How does an antibody hold a surface that mixes exposed β-strand backbone, greasy helical side chains and charges of both signs? That was the problem posed by this site on an OmpA family protein from Burkholderia cenocepacia. Every shift in binding described here, like every structure, came from a computer model rather than an experiment.

The target sequence was: MMATVGRTIAASVPGAYVQVVGYTDNVPAGAISRGNNQAPSKARAREVARIFAAAGVPMQNISATGQGDADPLADNGTAPGRSRNRRVEVTVSN

The starting antibody Fv was: VH: QVQLVQSGAEVKKPGSSVKVSCKASGGTLSFYPVSWVRQAPGQGLEWMGGIFPVRGTTNYAQKFQGRVTITADESTSTAYMELSSLRSEDTAVYYCARFSITIYPGDKVSGVWGQGTLVTVSS VL: AIRMTQSPSSVSASVGDRVTITCRASQGVSLFVAWYQQKPGRAPKLLISTGSILGSGVPSRFSGGGSGRGFTLTISSLQLEDFATYYCQQILRNPYTFGQGTKVEIK

The predicted pose of the binder on its target:
């Protein structure tokens, strides 16, 4: 789906800016006592950004950032909620 | 669970200005694009403009160019829409909204709307 | 500005009916259409964006279709909570115009 969206942007909205924001659940990634999910969230965003670039969106028009466990969509107290929070959000602007 | 909380209803006189705030609660708005949409009583939806904070850009509908100013305060996760030279036709509910495509799990779009702010313009 | 014209303006339907709302753009907008549901006194709710991508928490009975200039929102089996006003919006080009709305009401 994202590759098709990327090809559509590249073909239909030349010069569009694509912002990619990664998120985690509230479970700390792997690091002792750090509690910080910035690196994993940015890694998620970079992964999606590569899909858009491969689909033809110019790299200079893609921003990939991480917001860690900020902005939960769902309850971090449940496994289904944590799964929904481990996500990437994409916006397109021209 | 992110909510967008808007400032309260206002009654304004023609020729004055109004500034509506939109604050993210339970999350951040600082790096998110925010759109402003209004709805006059009994009418449909009208897009006014938006701000893209990461790029520092604003985008206004031509109808409102010169009368609308949209800003964001990253430190407080609050966006603002100011409309000047108010007329009775500007009486409406004003909404802020944040949209995105959610990729994991499953591809979904995400839309979060503020509760709306009624602005009444009357003499 | 790209005009978005919805049809019908209203539809009277029963629970269980299949309802289709059409939105037509005055210029091509590729896949860049969103659909919203609004109940009286409430903010709009995003149902579908980018032609067919479903909103988070939106029931699977809602689907979007079309590209270019013609778009549809389909409710496969209407439920009591689906009686509302529906809007399309093109999201390609400033100003990001909405359709005039379609009211779905109980027969």
């Amino acid at each position: 789906m994202m590759a098709t969206v990327g090809r559509t942007i590249a073909a239909s909205v030349p010069g569009a800016y694509v912002q990619v924001v990664g998120y985690t659940d509230n479970v700390p990634a792997g690091a002792i006592s750090r509690g910080n999910n910035q690196a994993p969230s940015k890694a998620r965003a970079r992964e999606v950004a590569r899909i858009f670039a491969a689909a033809g969106v110019p790299m200079q028009n893609i921003s990939a950032t991480g917001q860690g466990d900020a902005d939960p969509l769902a309850d971090n107290g449940t496994a289904p909620g944590r799964s929904r929070n481990r996500r990437v959000e994409v916006t397109v602007s021209n | 669970q992110v909510q967008l909380v808007q400032s309260g209803a206002e009654v304004k006189k023609p020729g004055s200005s109004v500034k509506v705030s939109c604050k993210a609660s339970g999350g951040t708005l600082s790096f998110y694009p925010v759109s402003w949409v209004r709805q006059a009583p009994g009418q449909g939806l009208e897009w006014m403009g938006g701000i893209f904070p990461v790029r520092g850009t604003t985008n206004y509908a031509q109808k409102f160019q010169g009368r609308v100013t949209i800003t964001a305060d990253e430190s407080t996760s609050t966006a603002y829409m100011e409309l000047s030279s108010l007329r009775s036709e500007d009486t409406a509910v004003y909404y802020c909204a944040r949209f995105s495509i959610t990729i994991y799990p499953g591809d979904k779009v995400s839309g979060v709307w503020g509760q709306g702010t009624l602005v009444t313009v009357s003499s | 500005a790209i005009r978005m014209t919805q049809s019908p303006s209203s539809v009277s339907a029963s629970v269980g009916d299949r309802v289709t709302i059409t939105c037509r753009a005055s210029q091509g907008v590729s896949l860049f259409v969103a659909w919203y549901q609004q109940k009286p006194g409430r903010a709009p709710k995003l149902l579908i964006s980018t032609g067919s991508i479903l909103g988070s928490g939106v029931p699977s009975r809602f689907s979007g279709g079309g590209s270019g200039r013609g778009f549809t929102l389909t409710i496969s089996s209407l439920q009591l909570e689906d009686f509302a006003t529906y809007y399309c919006q093109q999201i390609l080009r400033n100003p990001y115009t909405f359709g005039q709305g379609t009211k779905v009401e109980i027969k």

Numbering runs sequentially along each chain. Binder residues carry HC or LC, for heavy or light chain, and residues without a prefix belong to the target.

## Variant 1

We began with HC R55Q + LC L31D. The arginine, in CDR-H2, lay against Y17, and the leucine, in CDR-L1, against T8. The variant scored below the starting design, which remained the incumbent. The model could not place it reliably, so neither edit could be singled out.

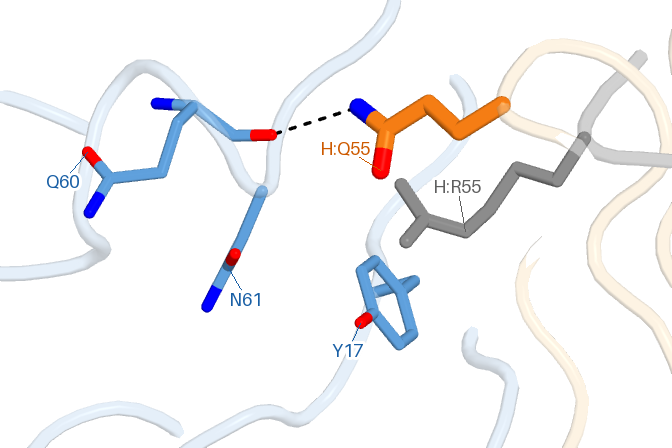
HC R55Q near Y17, with the old side chain gray, the new one orange and target residues blue. In every panel, a dashed line is a polar contact in that particular model; the description keeps to bonds found in a majority of the models.

## Variant 2

HC I103V trimmed a CDR-H3 residue that touched M2, V48, V88 and V90. Predicted affinity was far higher, and this became the incumbent. Valine kept M2, V48 and the backbone hydrogen bond to V88, despite touching fewer side chains. Perhaps the smaller branched residue let the loop sit more comfortably against the strand.

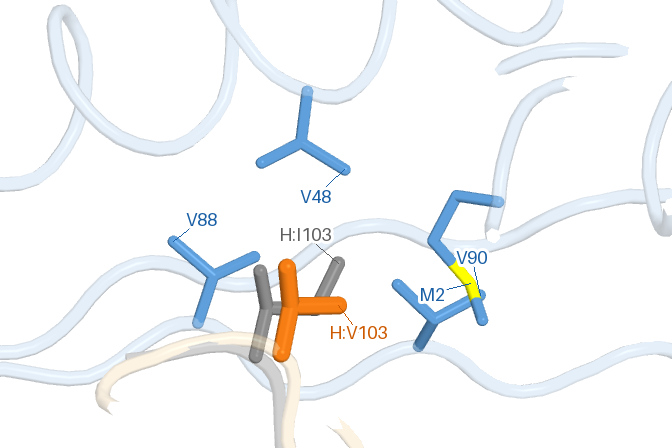
HC I103V among M2, V48, V88 and V90.

## Variant 3

Next door, HC T102N replaced a threonine resting against R87. The modelled interaction got much weaker. No dependable pose emerged, but threonine's β-branch favors extended backbone, and asparagine may have supported the strand pairing less well.

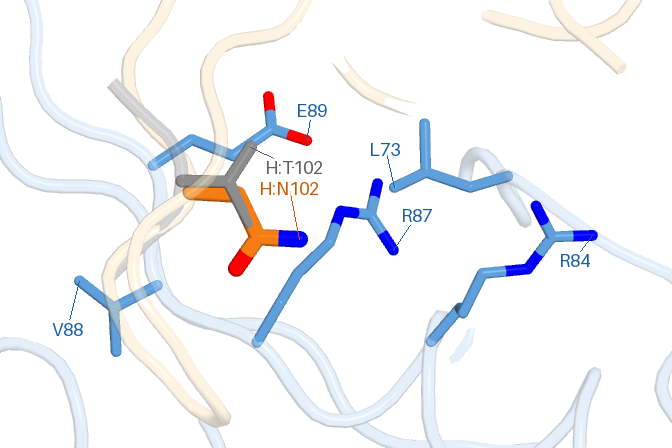
HC T102N near R87, V88 and E89.

## Variant 4

HC D107V removed a CDR-H3 acid that touched M1 and M2. It scored below the incumbent. Valine reached only M1, and the HC I101 contact with M2 and the HC T102 contact with R87 disappeared. A greasier side chain apparently offered no advantage beside these methionines.

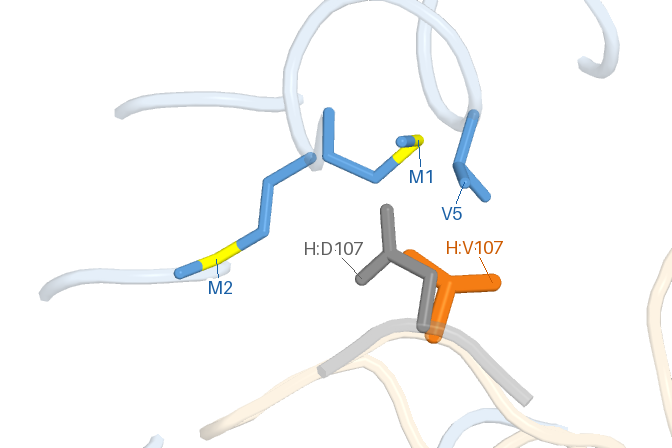
HC D107V beside M1, M2 and V5.

## Variant 5

HC T102D + HC Y104D put acids where threonine had touched R87 and tyrosine had touched R87 and V88. Predicted affinity was far lower, and the model settled on no trustworthy arrangement. Aspartate might seem a natural partner for arginine, but E89 was also close, and aspartate is a poor strand former. Either edit could have been responsible.

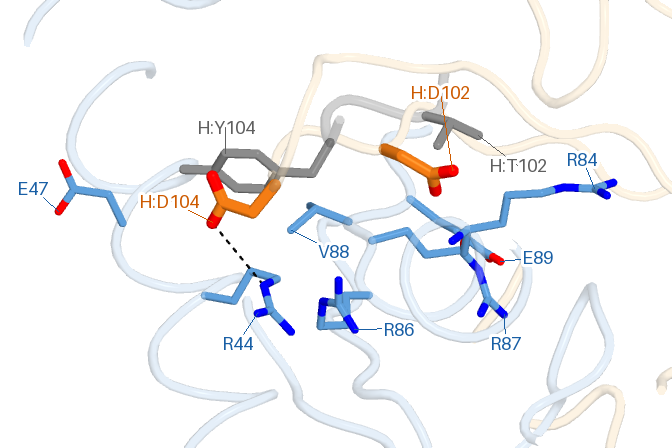
HC T102D + HC Y104D near R86, R87, V88 and E89.

## Variant 6

HC N59T altered a CDR-H2 residue with no lasting hold on the target. The variant scored about level with the incumbent and was not kept. Threonine made no stable contact either, which probably explained the indifference.

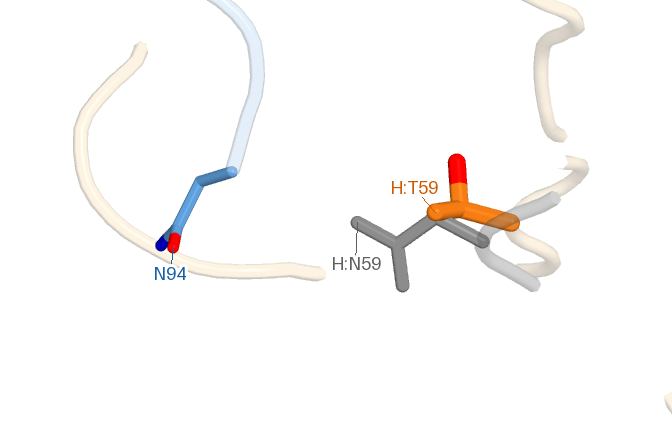
HC N59T with N94.

## Variant 7

HC I101F enlarged a CDR-H3 residue that touched M2 and hydrogen-bonded to V90 through the backbone. The modelled interaction got weaker. Phenylalanine preserved both and added side-chain contact with V90, but HC Y104 lost R87. The ring may have nudged the rest of the loop out of position.

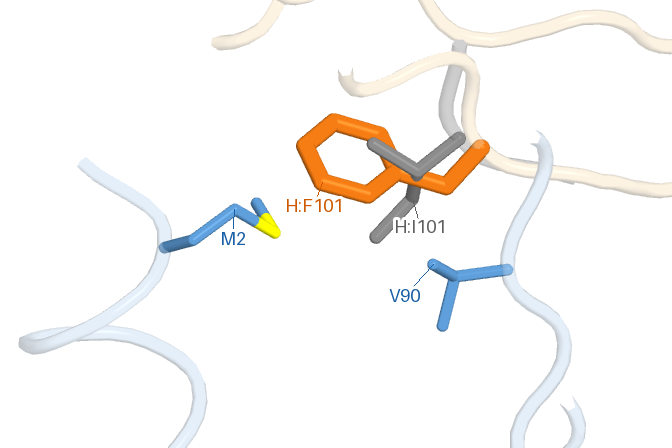
HC I101F beside M2 and V90.

## Variant 8

In CDR-H1 came HC T28A + HC Y32K. The threonine grazed D71, while the tyrosine hydrogen-bonded to Y23 and lay against E89 and T91. This pair scored far below the incumbent. Alanine made no regular contact. Lysine kept the Y23 bond and formed salt bridges with D71 and E89, yet sat near the positive R87. Repulsion and the missing ring may have outweighed those bridges, although the edits were not separated.

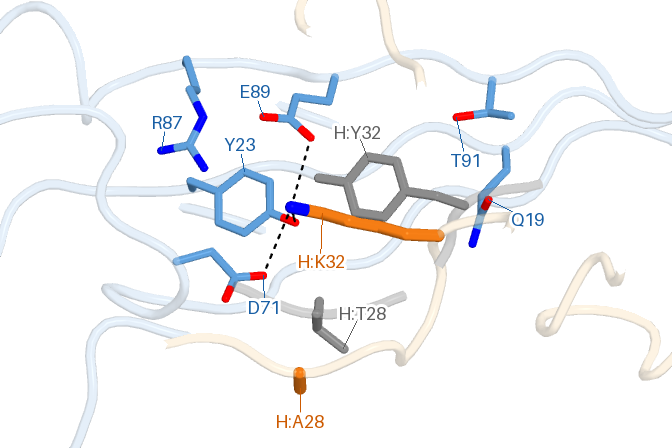
HC Y32K + HC T28A near Y23, D71, R87 and E89.

## Variant 9

HC Y104S took away the CDR-H3 ring that leaned on R87 and V88. Predicted affinity was higher, giving a new incumbent. Serine merely brushed R86 and R87, but HC T102 gained a hydrogen bond to E89, and HC V103 traded V48 for V88. Removing bulk plausibly let these neighbors settle against the strand.

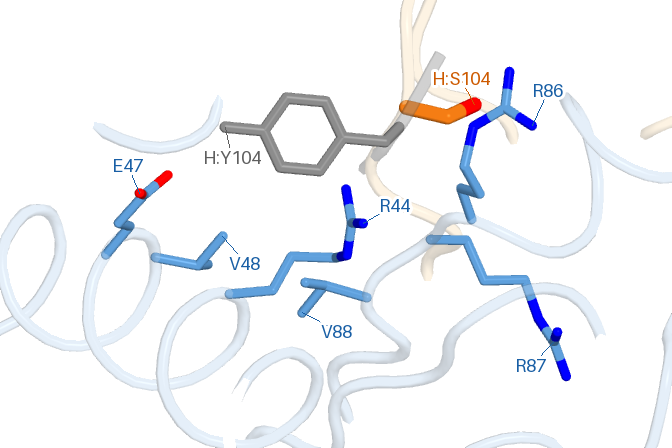
HC Y104S near R86, R87 and V88.

## Variant 10

HC I101F + HC T102N combined earlier edits on this new background. The isoleucine touched M2 and paired with the V90 backbone, while the threonine contacted R87 and hydrogen-bonded to E89. The modelled interaction became much weaker. With no reliable pose to inspect, we could only suspect that losing both β-branched residues unsettled the pairing.

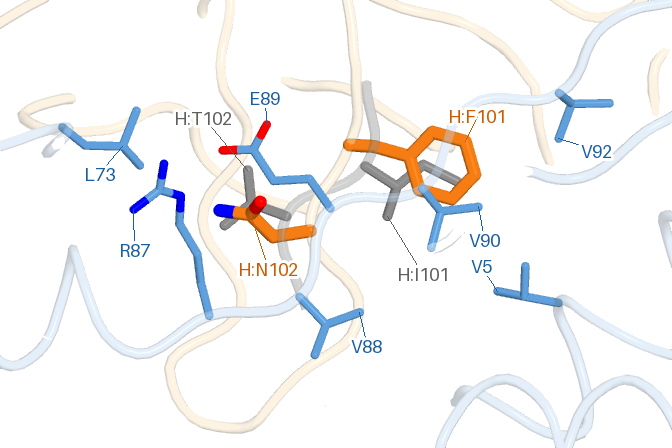
HC I101F + HC T102N near R87, E89 and V90.

## Variant 11

HC P33N + HC K108E changed a CDR-H1 proline touching T91 and a CDR-H3 lysine with no persistent contact. The variant scored above the incumbent and replaced it. Asparagine kept T91 and hydrogen-bonded to S93 and the V92 backbone, supplying donors that proline lacks. Glutamate formed a salt bridge with R84. HC F31 also gained a backbone hydrogen bond to T91, and HC Y32 bonded to E89 as HC T102 let go. Both edits made chemical sense, but their shares were unknown.

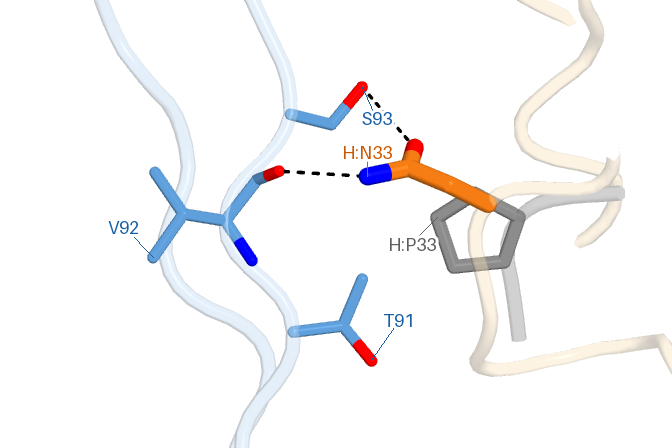
HC P33N beside T91, V92 and S93.

## Variant 12

HC T102N returned alone, with the threonine still against R87. Predicted affinity was lower. This time there was a pose, in which asparagine only skimmed L73, V88 and E89. The lost R87 contact supported the idea that threonine's shape suited this position.

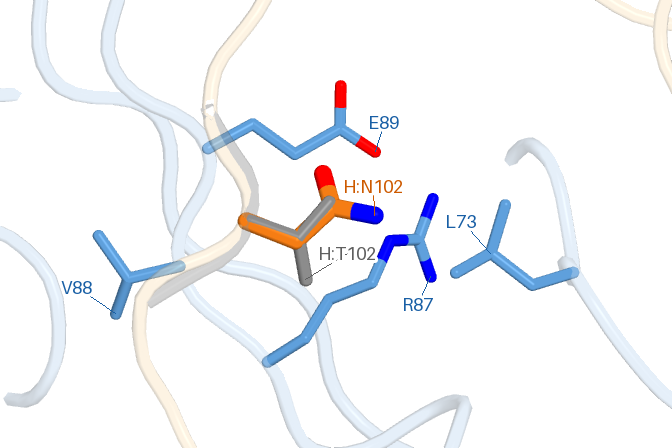
HC T102N near L73, R87, V88 and E89.

## Variant 13

HC N33E + LC S30I replaced the asparagine bonded to V92 and S93, and a CDR-L1 serine lightly touching T8 and S12. The modelled interaction weakened. Isoleucine rested against T8, while glutamate retained only the S93 bond, and HC F31 lost its bond to T91. Glutamate's side chain cannot donate to a backbone carbonyl, a possible cause, though the LC edit may also have mattered.

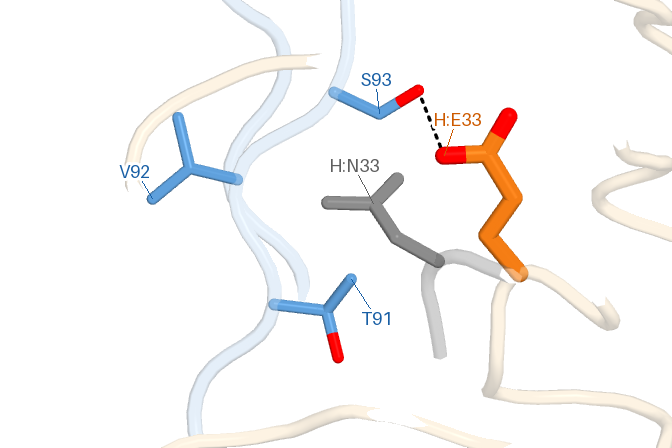
HC N33E beside T91, V92 and S93.

## Variant 14

HC N33P + HC S104Y restored two starting residues. The asparagine had engaged T91, V92 and S93, and the serine had just reached R86, R87 and V88. The result scored far below the incumbent. Proline touched only T91. Tyrosine contacted M2, R44 and V88, bonding to the V88 backbone, while HC I101 lost M2. Missing hydrogen bonds and renewed crowding could both have contributed, and keeping HC E108 did not compensate.

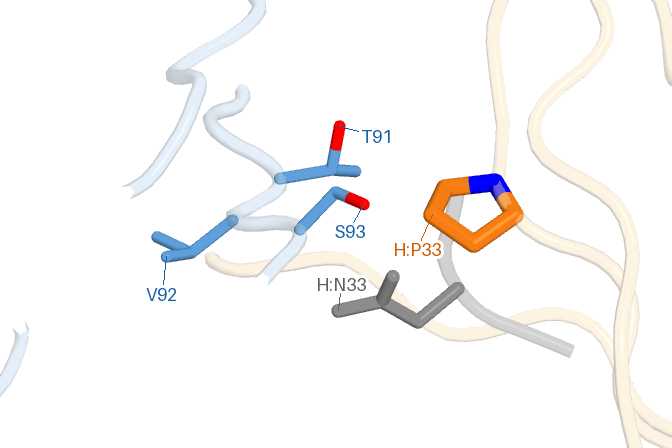
HC N33P beside T91, V92 and S93.

## Variant 15

LC G28F added a ring to CDR-L1 where glycine had no consistent contact. Predicted affinity came out lower. Phenylalanine scarcely reached S12, and although LC R93 gained a bond to the S12 backbone, HC R98 lost its salt bridge with E89. The ring apparently earned little, though the contacts did not explain that distant loss.

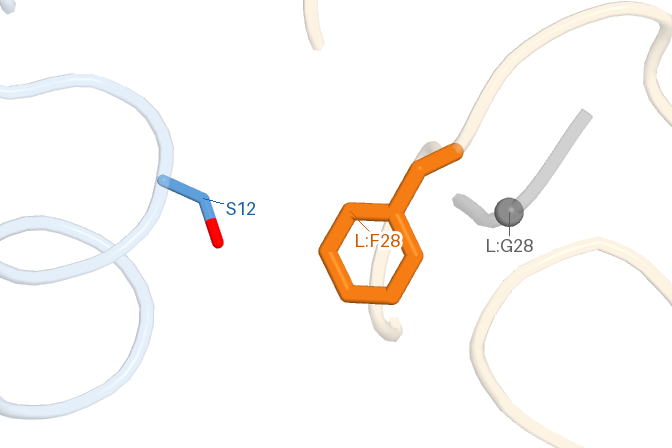
LC G28F near S12.

## Variant 16

HC D107K reversed the charge of the aspartate touching M1. It scored below the incumbent. Lysine still touched M1, and HC S104 gained a backbone bond to V88, so the contacts offered no explanation. Together with the valine result, this suggested a preference for the short acid.

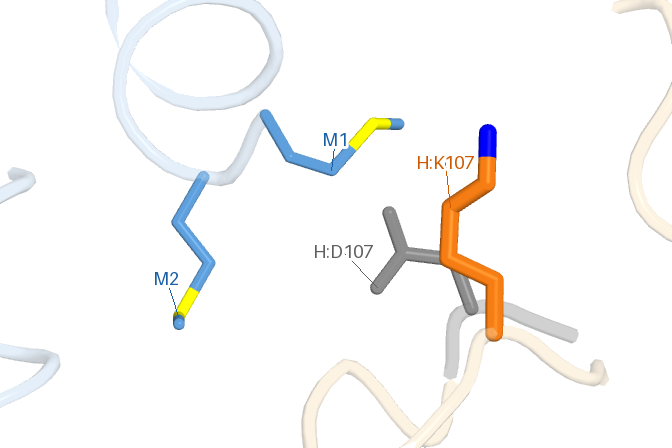
HC D107K beside M1 and M2.

## Variant 17

LC F32N exchanged the CDR-L1 ring lying against T8 and V13 for a small amide. The modelled interaction got weaker. Asparagine made only glancing contact with S12 and V13, and HC N33, HC I101 and HC T102 each lost contacts. The ring probably covered this helical patch and helped orient the whole Fv.

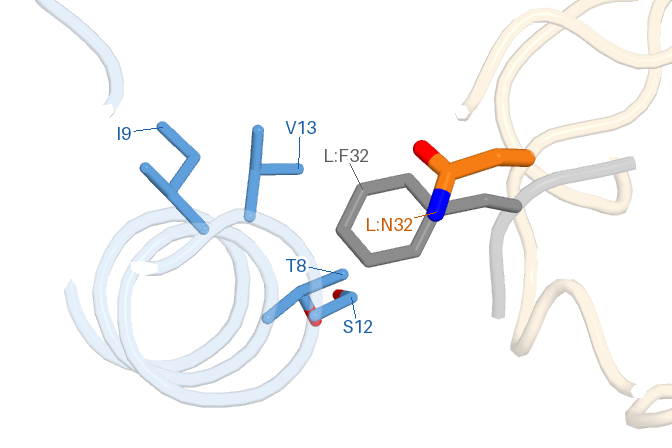
LC F32N near T8, S12 and V13.

## What this target wants

The best design was variant 11, carrying HC P33N + HC I103V + HC Y104S + HC K108E with the LC unchanged. Its predicted affinity was far higher than the start's, and its interface was modelled with moderate confidence.

Its sequence was: VH: QVQLVQSGAEVKKPGSSVKVSCKASGGTLSFYNVSWVRQAPGQGLEWMGGIFPVRGTTNYAQKFQGRVTITADESTSTAYMELSSLRSEDTAVYYCARFSITVSPGDEVSGVWGQGTLVTVSS VL: AIRMTQSPSSVSASVGDRVTITCRASQGVSLFVAWYQQKPGRAPKLLISTGSILGSGVPSRFSGGGSGRGFTLTISSLQLEDFATYYCQQILRNPYTFGQGTKVEIK

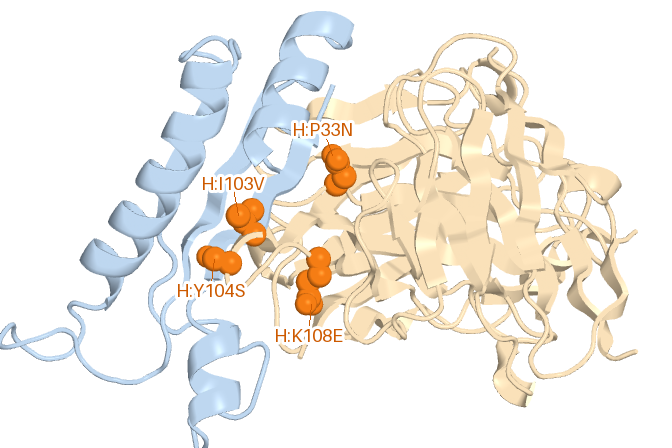
The final complex, with the target pale blue, the binder pale orange and side chains differing from the start as orange spheres.

The predictions favored a compact CDR-H3 paired with the backbone of V88 and V90. That meant β-branched residues, HC I101 against M2, HC T102 against R87 and HC V103 against M2 and V48, followed by a small serine at HC 104. They also favored aspartate at HC 107 beside M1 and, as a pair, an amide at HC 33 for V92 and S93 with an acid at HC 108 for R84.

Around that core, the preferred design kept HC R98 bridged to E89 and aromatic rings at HC 31 by Q19, HC 32 by Y23, HC 52 by Y17 and LC 32 over T8 and V13. The predictions argued against rings at HC 101, HC 104 or LC 28, asparagine at HC 102, and shrinking LC F32 to an amide. More tentatively, they discouraged new charges close to the mixed cluster of D71, R87 and E89.